# Reviewing a minibinder for the VapC toxin

The starting design is a 71-residue minibinder that lays its first two helices against a mostly helical surface of the toxin VapC from the TACK group. All structures and outcomes here come from computation on modelled interfaces, not from measurement.

Target sequence: MDKGSKKREVEVLDASSIGILLGKMREKAVELLEGMITLDLAVYELGNLIWKEFFLKEKISRSEALDRAGDLAKVLGLMNLEKLRKEEDVKGAMMLAADLGLTFYDASYLYIAKSRNAILITEDGELLEKAKEAGVRAISAEEYLRARKLPS

Starting design: NRFARMLQIMIDMFGGNDPGFKDRLRAFARRLLARAEAEGDPDNEPVIAAMRRFLATDDLEEFKRSIAALN

On binder helix 1, Met6, Ile9, Met10 and Met13 cover a patch that includes the target's Val30, Val75 and Leu78. The binder's Asp12 lies against target Lys74, and its Phe14 against target Arg26 and Glu27. On helix 2, Phe28 rests on target Glu31. Binder arginines form salt bridges to the target's glutamates: Arg2 to Glu34, Arg24 to Glu27, and Arg31 and Arg35 to Glu31.

## Round 1: Met10→Trp/Leu32→Arg

With Met10→Trp/Leu32→Arg, the design ranks far worse than the start. The binder's Met10 sits against target Glu27 and Val30, while its Leu32 only grazes target Glu31. The variant cannot be placed reliably. Tryptophan may be too bulky here, but the new arginine could also be responsible.

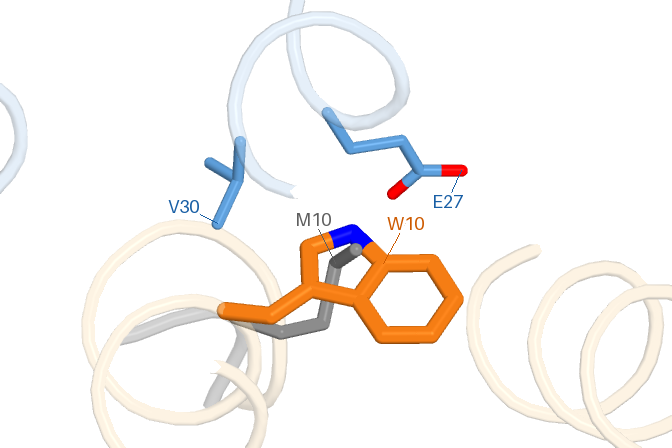
Met10→Trp beside target Glu27 and Val30, with the old side chain gray, the new one orange and target residues blue. These views use one predicted model apiece and draw its polar contacts as dashes; the text counts only contacts that most of the models share.

## Round 2: Arg5→Ala/Ala38→Arg

Arg5→Ala/Ala38→Arg leaves predicted affinity about level, and the starting design stays. On binder helix 1, Arg5 brushes target Gly77 and Leu78, and alanine still brushes Leu78. Binder position 38 makes no lasting contact as either residue. Both positions appear peripheral, although the binder's Met10 does slip off target Val30.

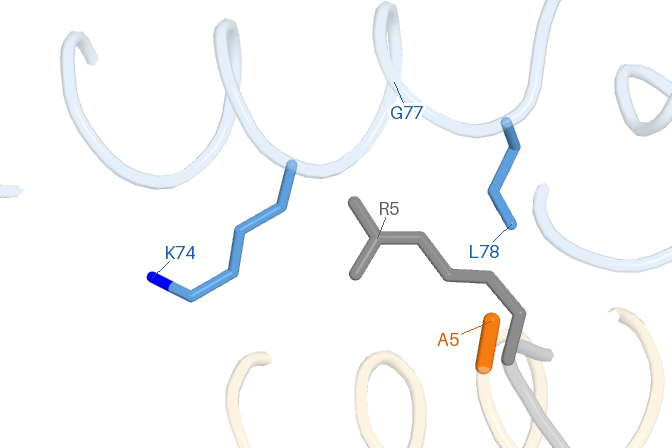
Arg5→Ala near target Lys74, Gly77 and Leu78.

## Round 3: Arg24→Gly/Leu32→Met

The Arg24→Gly/Leu32→Met variant scores below the start. Glycine removes the binder side chain that lies along target Glu27 and pairs with its charge, and it may also loosen helix 2. Methionine replaces a leucine at the fringe of target Glu31. Without a dependable pose, the lost salt bridge is only a plausible cause.

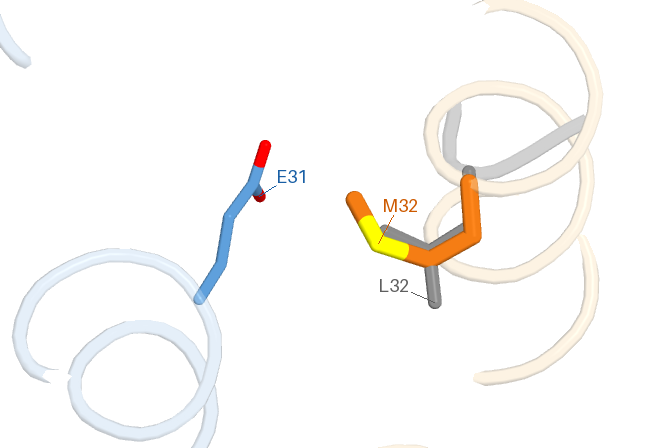
Leu32→Met next to target Glu31.

## Round 4: Phe14→His

Phe14→His ranks about the same as the start and is not kept. The smaller, more polar histidine gives up the phenyl ring's contacts with target Arg26 and Glu27, but the binder's Met13 now reaches both. That may compensate, even though the binder's Arg35 also loses its salt bridge to target Glu31.

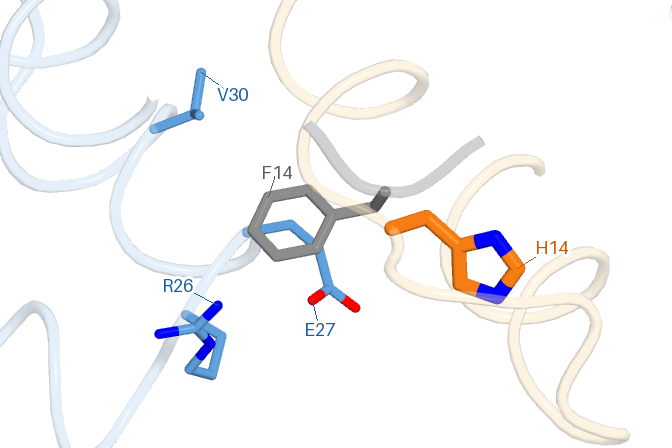
Phe14→His with target Arg26, Glu27 and Val30.

## Round 5: Met6→Ile/Phe14→Leu

Predicted affinity falls with Met6→Ile/Phe14→Leu. In the starting binder, Met6 spans target Val30, Glu34 and Leu78, and Phe14 covers target Arg26 and Glu27. Shorter, branched replacements might fill these spaces less well, but the variant's position is too uncertain to show which substitution matters.

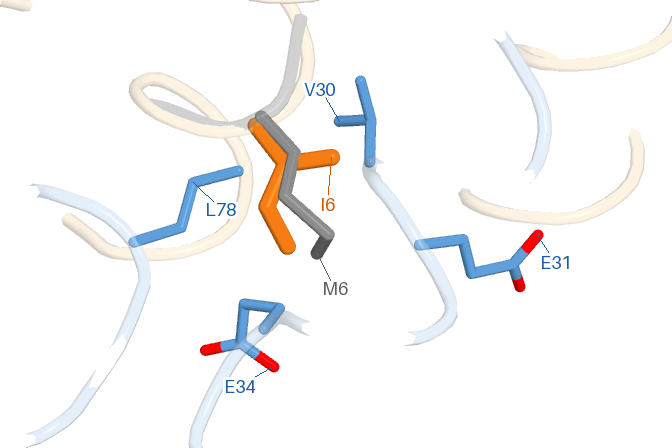
Met6→Ile, laid onto the earlier design's pose, with target Val30, Glu31, Glu34 and Leu78.

## Round 6: Arg24→Glu/Leu32→Val

Arg24→Glu/Leu32→Val is predicted to bind far more weakly than the start. It puts a negative charge where the binder's Arg24 pairs with target Glu27, and shortens the side chain near target Glu31. No trustworthy pose emerges. Repulsion would fit the result, but both replacements of Arg24 come with a change at position 32.

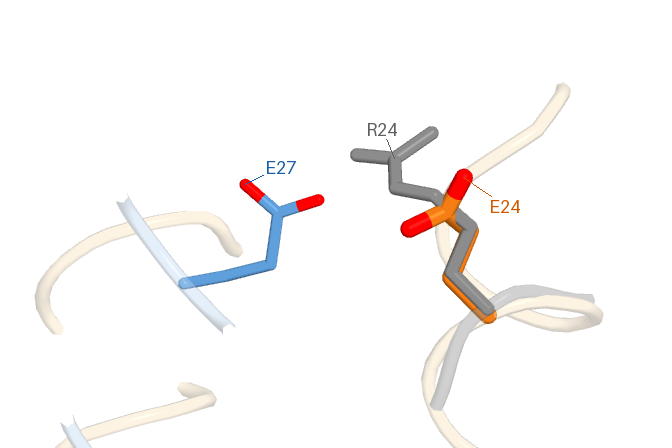
Arg24→Glu beside target Glu27.

## Round 7: Phe28→Val

Phe28→Val ranks better than the start and becomes the best design so far. On binder helix 2, the ring lying against target Glu31 gives way to a valine that only skims Glu27 and Glu31.

Meanwhile the binder's Ile9 reaches target Val30, Met10 reaches target Glu31, and Asp12 forms a salt bridge with target Lys74, which Met13 leaves. Removing the ring probably lets helix 1 settle more favorably.

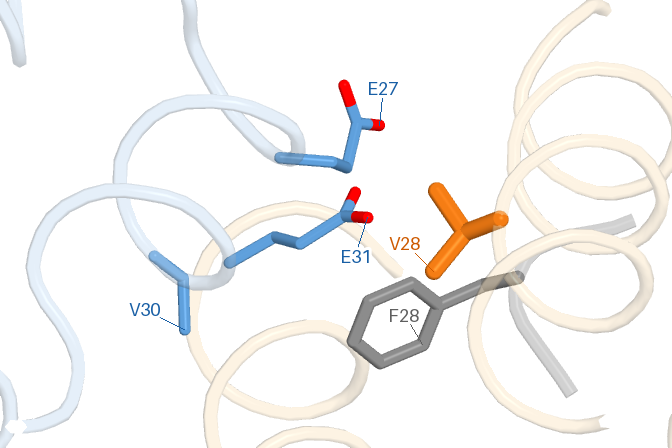
Phe28→Val with target Glu27, Val30 and Glu31.

## Round 8: Phe14→Met/Arg31→Lys

Phe14→Met/Arg31→Lys scores below the best design so far. The binder's Lys31 preserves the salt bridge to target Glu31, but Met14 touches target Glu27 without reaching Arg26. The binder's Asp18 also loses its current salt bridge to Arg26, and Met10 leaves Glu27. A looser hold on this end of the site may explain the drop.

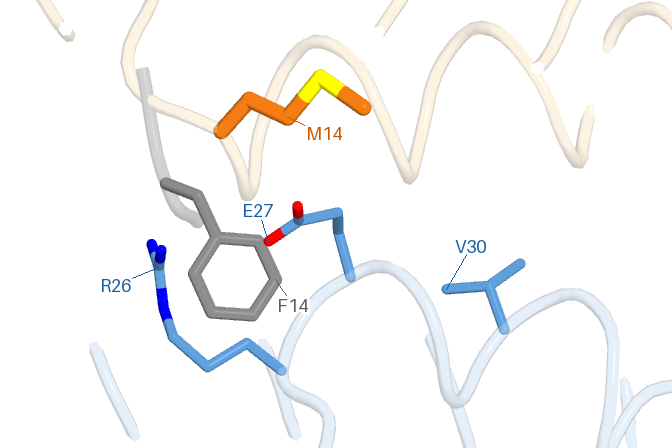
Phe14→Met near target Arg26, Glu27 and Val30.

## Round 9: Arg2→Tyr/Asp18→Ser

With Arg2→Tyr/Asp18→Ser, predicted affinity falls. Both substitutions remove a charge from a binder loop. Tyr2 hardly reaches target Glu34, the arginine's salt-bridge partner, and Ser18 offers target Arg26 a hydrogen bond in place of a charge pair. The bridge from binder Arg35 to target Glu31 goes too, suggesting that these charge pairs matter collectively.

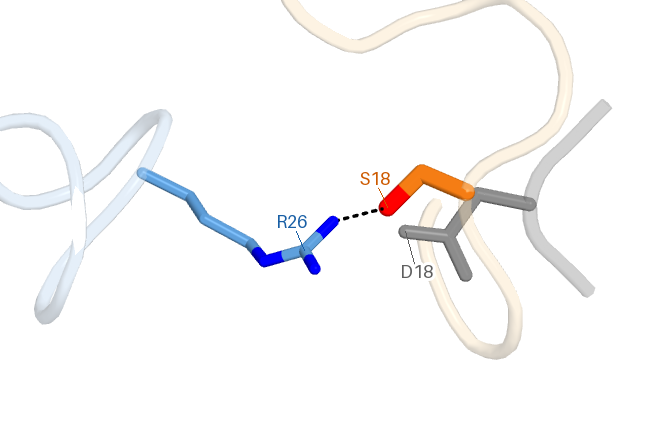
Asp18→Ser beside target Arg26, with the old binder laid onto the new pose.

## Round 10: Ile9→Thr/Met10→Gln

Ile9→Thr/Met10→Gln scores about even with the best design so far and is set aside. The binder's Thr9 keeps isoleucine's contacts with target Val30, Lys74 and Leu78. Gln10 stays against target Glu27 and Val30 and hydrogen-bonds to the Glu27 backbone. That bond may offset losses elsewhere, as binder Met6 leaves target Val30 and Leu78.

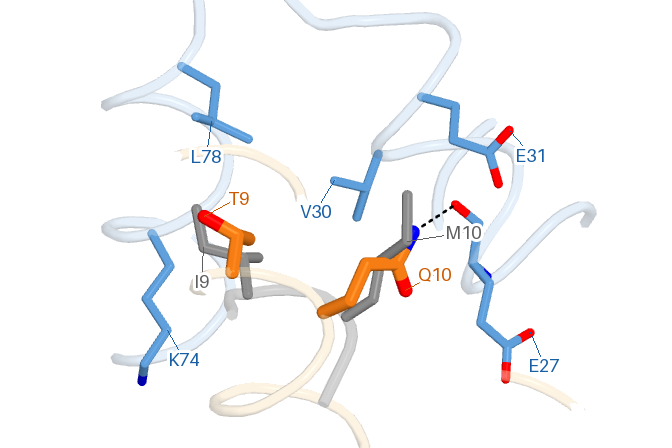
Ile9→Thr/Met10→Gln among target Glu27, Val30, Glu31, Lys74 and Leu78.

## Round 11: Arg31→Ser/Leu32→Ile

Arg31→Ser/Leu32→Ile is predicted to bind more tightly, and both substitutions join Val28 in the best design so far. The binder's Ser31 trades a salt bridge with target Glu31 for hydrogen bonds to target Lys28 and Glu31. Ile32 rests against Glu31, as leucine did.

The binder's Val28 now sits firmly against target Glu27, Lys28 and Glu31. A short polar side chain may let helix 2 approach more closely, though neither substitution is tested alone.

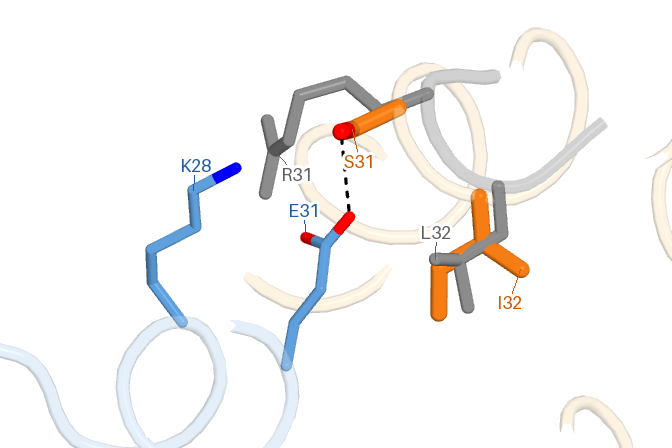
Arg31→Ser/Leu32→Ile with target Lys28 and Glu31.

## Round 12: Met6→Arg/Val28→Thr

The design carrying Met6→Arg/Val28→Thr ranks far worse than the best so far and has no well-defined placement. The binder's Met6 lies between target Glu34 and Leu78, where a charge might suit the glutamate but not the leucine. Threonine adds a hydroxyl where binder Val28 fits closely against the target. Either could be costly.

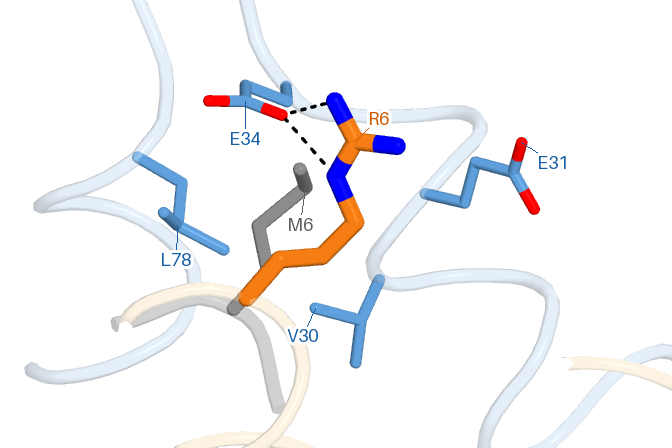
Met6→Arg near target Val30, Glu31, Glu34 and Leu78.

## Round 13: Arg2→Glu/Phe14→Tyr

Predicted affinity falls sharply with Arg2→Glu/Phe14→Tyr. At binder position 2, a salt bridge with target Glu34 becomes a meeting of like charges. Tyr14 keeps the ring contacts with target Arg26 and Glu27 and adds hydrogen bonds to the backbone of target Leu22 and Arg26. Repulsion is the likelier culprit, although the tyrosine may contribute.

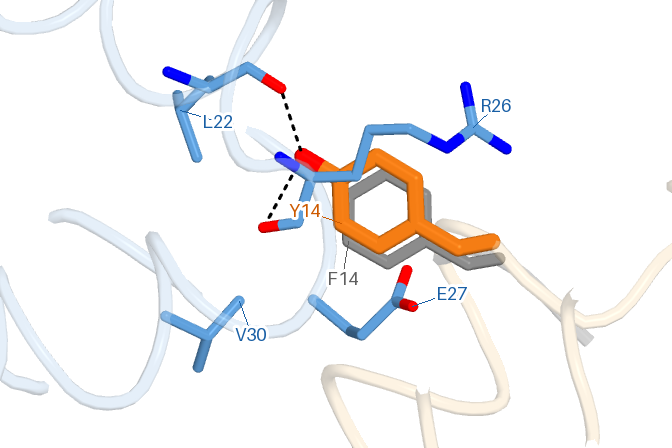
Phe14→Tyr with target Leu22, Arg26, Glu27 and Val30.

## Round 14: Met6→Ile

On its own, Met6→Ile scores below the best design so far. Isoleucine touches target Glu34 and Leu78 just as methionine does, but the binder's Val28 loses contact with target Glu31. The contacts explain little; perhaps the unbranched, flexible methionine fits this space more easily.

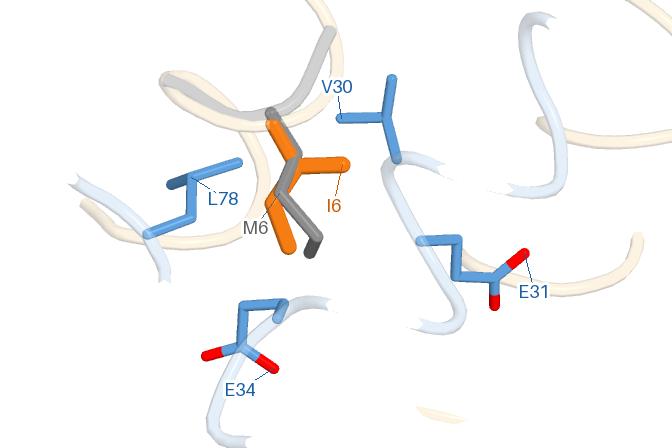
Met6→Ile among target Val30, Glu31, Glu34 and Leu78.

## Round 15: Met6→Arg/Met13→Ile

Met6→Arg/Met13→Ile is predicted to bind far more weakly, and its pose is unresolved. Arginine again replaces the binder methionine beside target Glu34 and Leu78, while isoleucine shortens the side chain reaching target Asp71 and Val75. Both Arg6 variants fall steeply, which casts suspicion on that charge without isolating it.

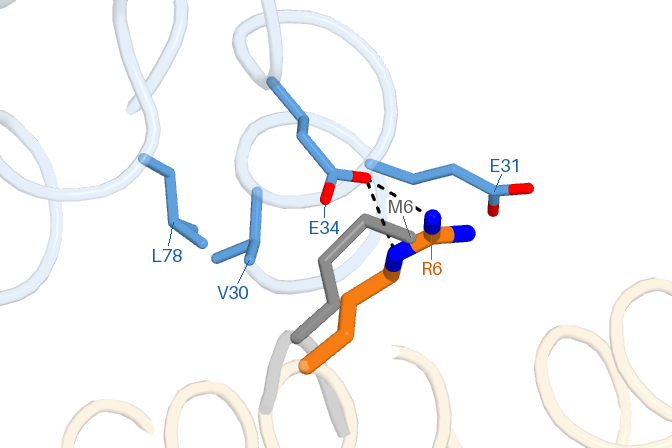
Met6→Arg beside target Val30, Glu31, Glu34 and Leu78.

## Round 16: Ile9→Thr/Val28→Phe

Ile9→Thr/Val28→Phe ranks far worse than the best design so far. The binder's Thr9 retains the contacts with target Val30, Lys74 and Leu78. The restored Phe28 meets target Val30 and Glu31 instead of Glu27, Lys28 and Glu31, while binder Met10 loses Val30 and Glu31. Given rounds 7 and 10, crowding by the ring is the more probable cause.

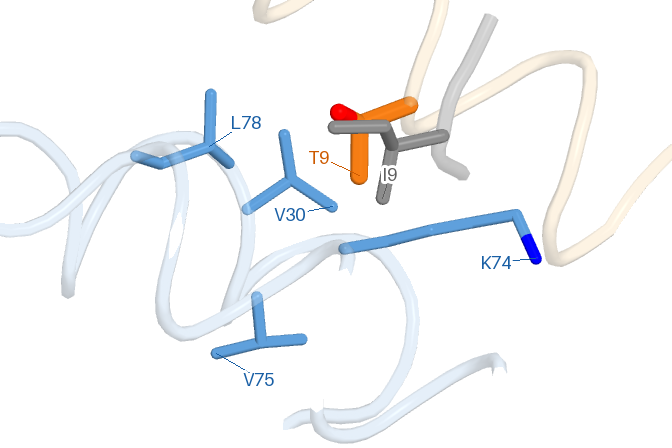
Ile9→Thr with target Val30, Lys74, Val75 and Leu78.

## Round 17: Arg5→Trp/Arg35→Asn

After Arg5→Trp/Arg35→Asn, predicted affinity falls. The binder's Arg5 now rests on target Leu78, which tryptophan only grazes despite its size. On helix 2, Arg35 forms salt bridges with target Glu31 and Glu34, whereas the short, neutral asparagine scarcely reaches Glu31. Since position 5 tolerates alanine in round 2, the lost charge pairing probably matters more.

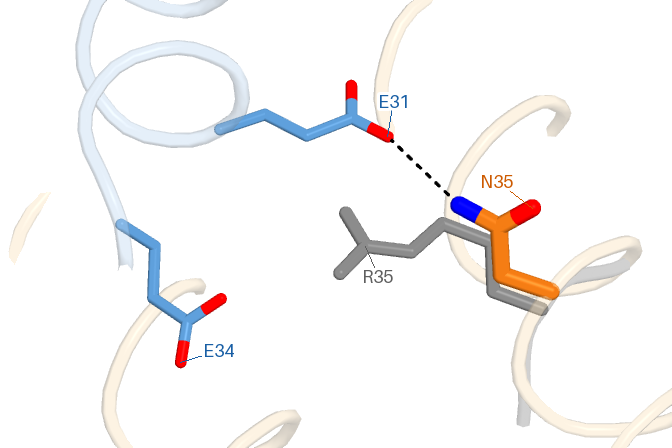
Arg35→Asn near target Glu31 and Glu34.

## Round 18: Asp12→Gly/Phe14→Tyr

The Asp12→Gly/Phe14→Tyr variant ranks worse than the best design so far. Glycine removes the binder's salt bridge to target Lys74 and may destabilize helix 1. Tyr14 lies against target Arg26 and Glu27 as phenylalanine does, this time without backbone hydrogen bonds. The visible loss is at position 12, though tyrosine's share remains unknown.

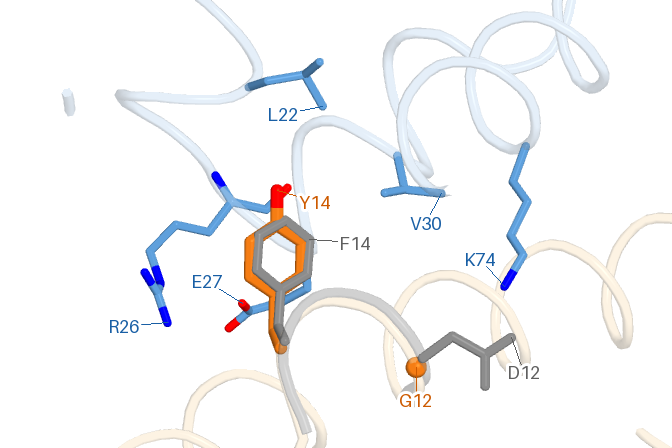
Phe14→Tyr and Asp12→Gly with target Leu22, Arg26, Glu27, Val30 and Lys74.

## Round 19: Ile9→Val/Met10→Ile

With Ile9→Val/Met10→Ile, predicted affinity rises, and both substitutions are kept. The binder's Val9 still meets target Val30, Lys74 and Leu78. Ile10 holds target Glu27 and Val30 but releases Glu31, which binder Met6 picks up as it leaves Leu78. Binder Asp12 stays against Lys74 without its salt bridge. Compact hydrophobic side chains may fit more snugly around Val30, but the contacts alone do not explain the gain.

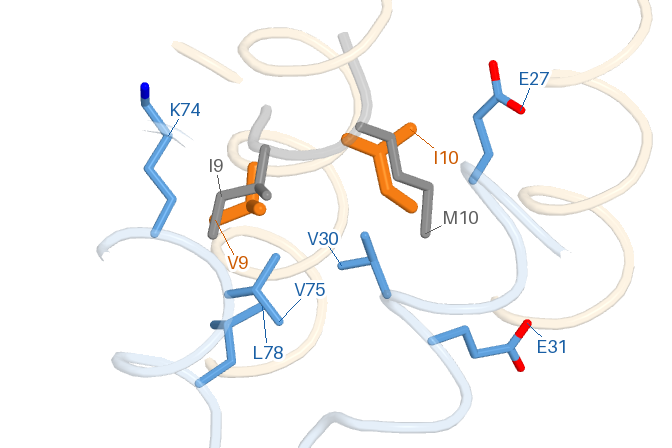
Ile9→Val/Met10→Ile among target Glu27, Val30, Glu31, Lys74, Val75 and Leu78.

## The final design and what the target wants

The best design overall carries Ile9→Val/Met10→Ile/Phe28→Val/Arg31→Ser/Leu32→Ile. It ranks far better than the start, and its interface is predicted with confidence.

Final design: NRFARMLQVIIDMFGGNDPGFKDRLRAVARSILARAEAEGDPDNEPVIAAMRRFLATDDLEEFKRSIAALN

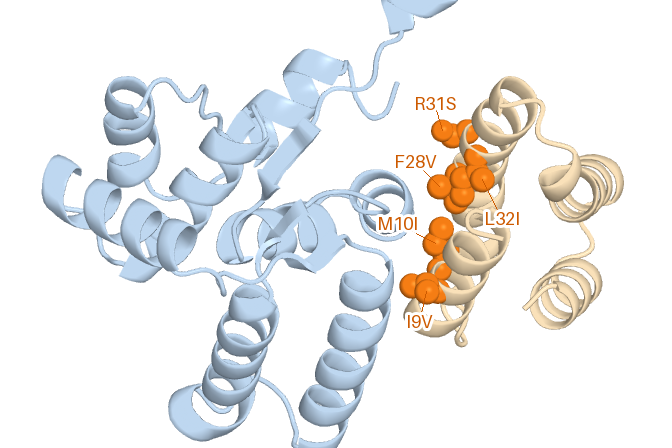
The final complex, with the target pale blue, the binder pale orange and side chains that differ from the start as orange spheres.

On binder helix 1, the predictions favor compact hydrophobic residues at positions 9 and 10, around target Val30. They favor keeping Met6 near target Glu31 and Glu34, and the final design retains Met13 against target Asp71 and Val75. Phe14 covers target Arg26 and Glu27; histidine is tolerated there, while leucine, methionine and tyrosine appear only in pairs that score lower.

On helix 2, the clearest preference is valine over phenylalanine at binder position 28, facing target Glu27, Lys28 and Glu31. Ser31 and Ile32 are favored as a pair, with the serine hydrogen-bonding to target Lys28 and Glu31.

Around this core, the predictions favor complementary charges, although the evidence comes from paired substitutions. The binder's Arg2, Arg24 and Arg35 face target Glu34, Glu27 and Glu31 respectively, and its Asp12 and Asp18 face target Lys74 and Arg26. The predictions argue against phenylalanine at binder position 28 and isoleucine at 6 and, less directly, against arginine at 6, tryptophan at 10 and acidic residues at 2 or 24.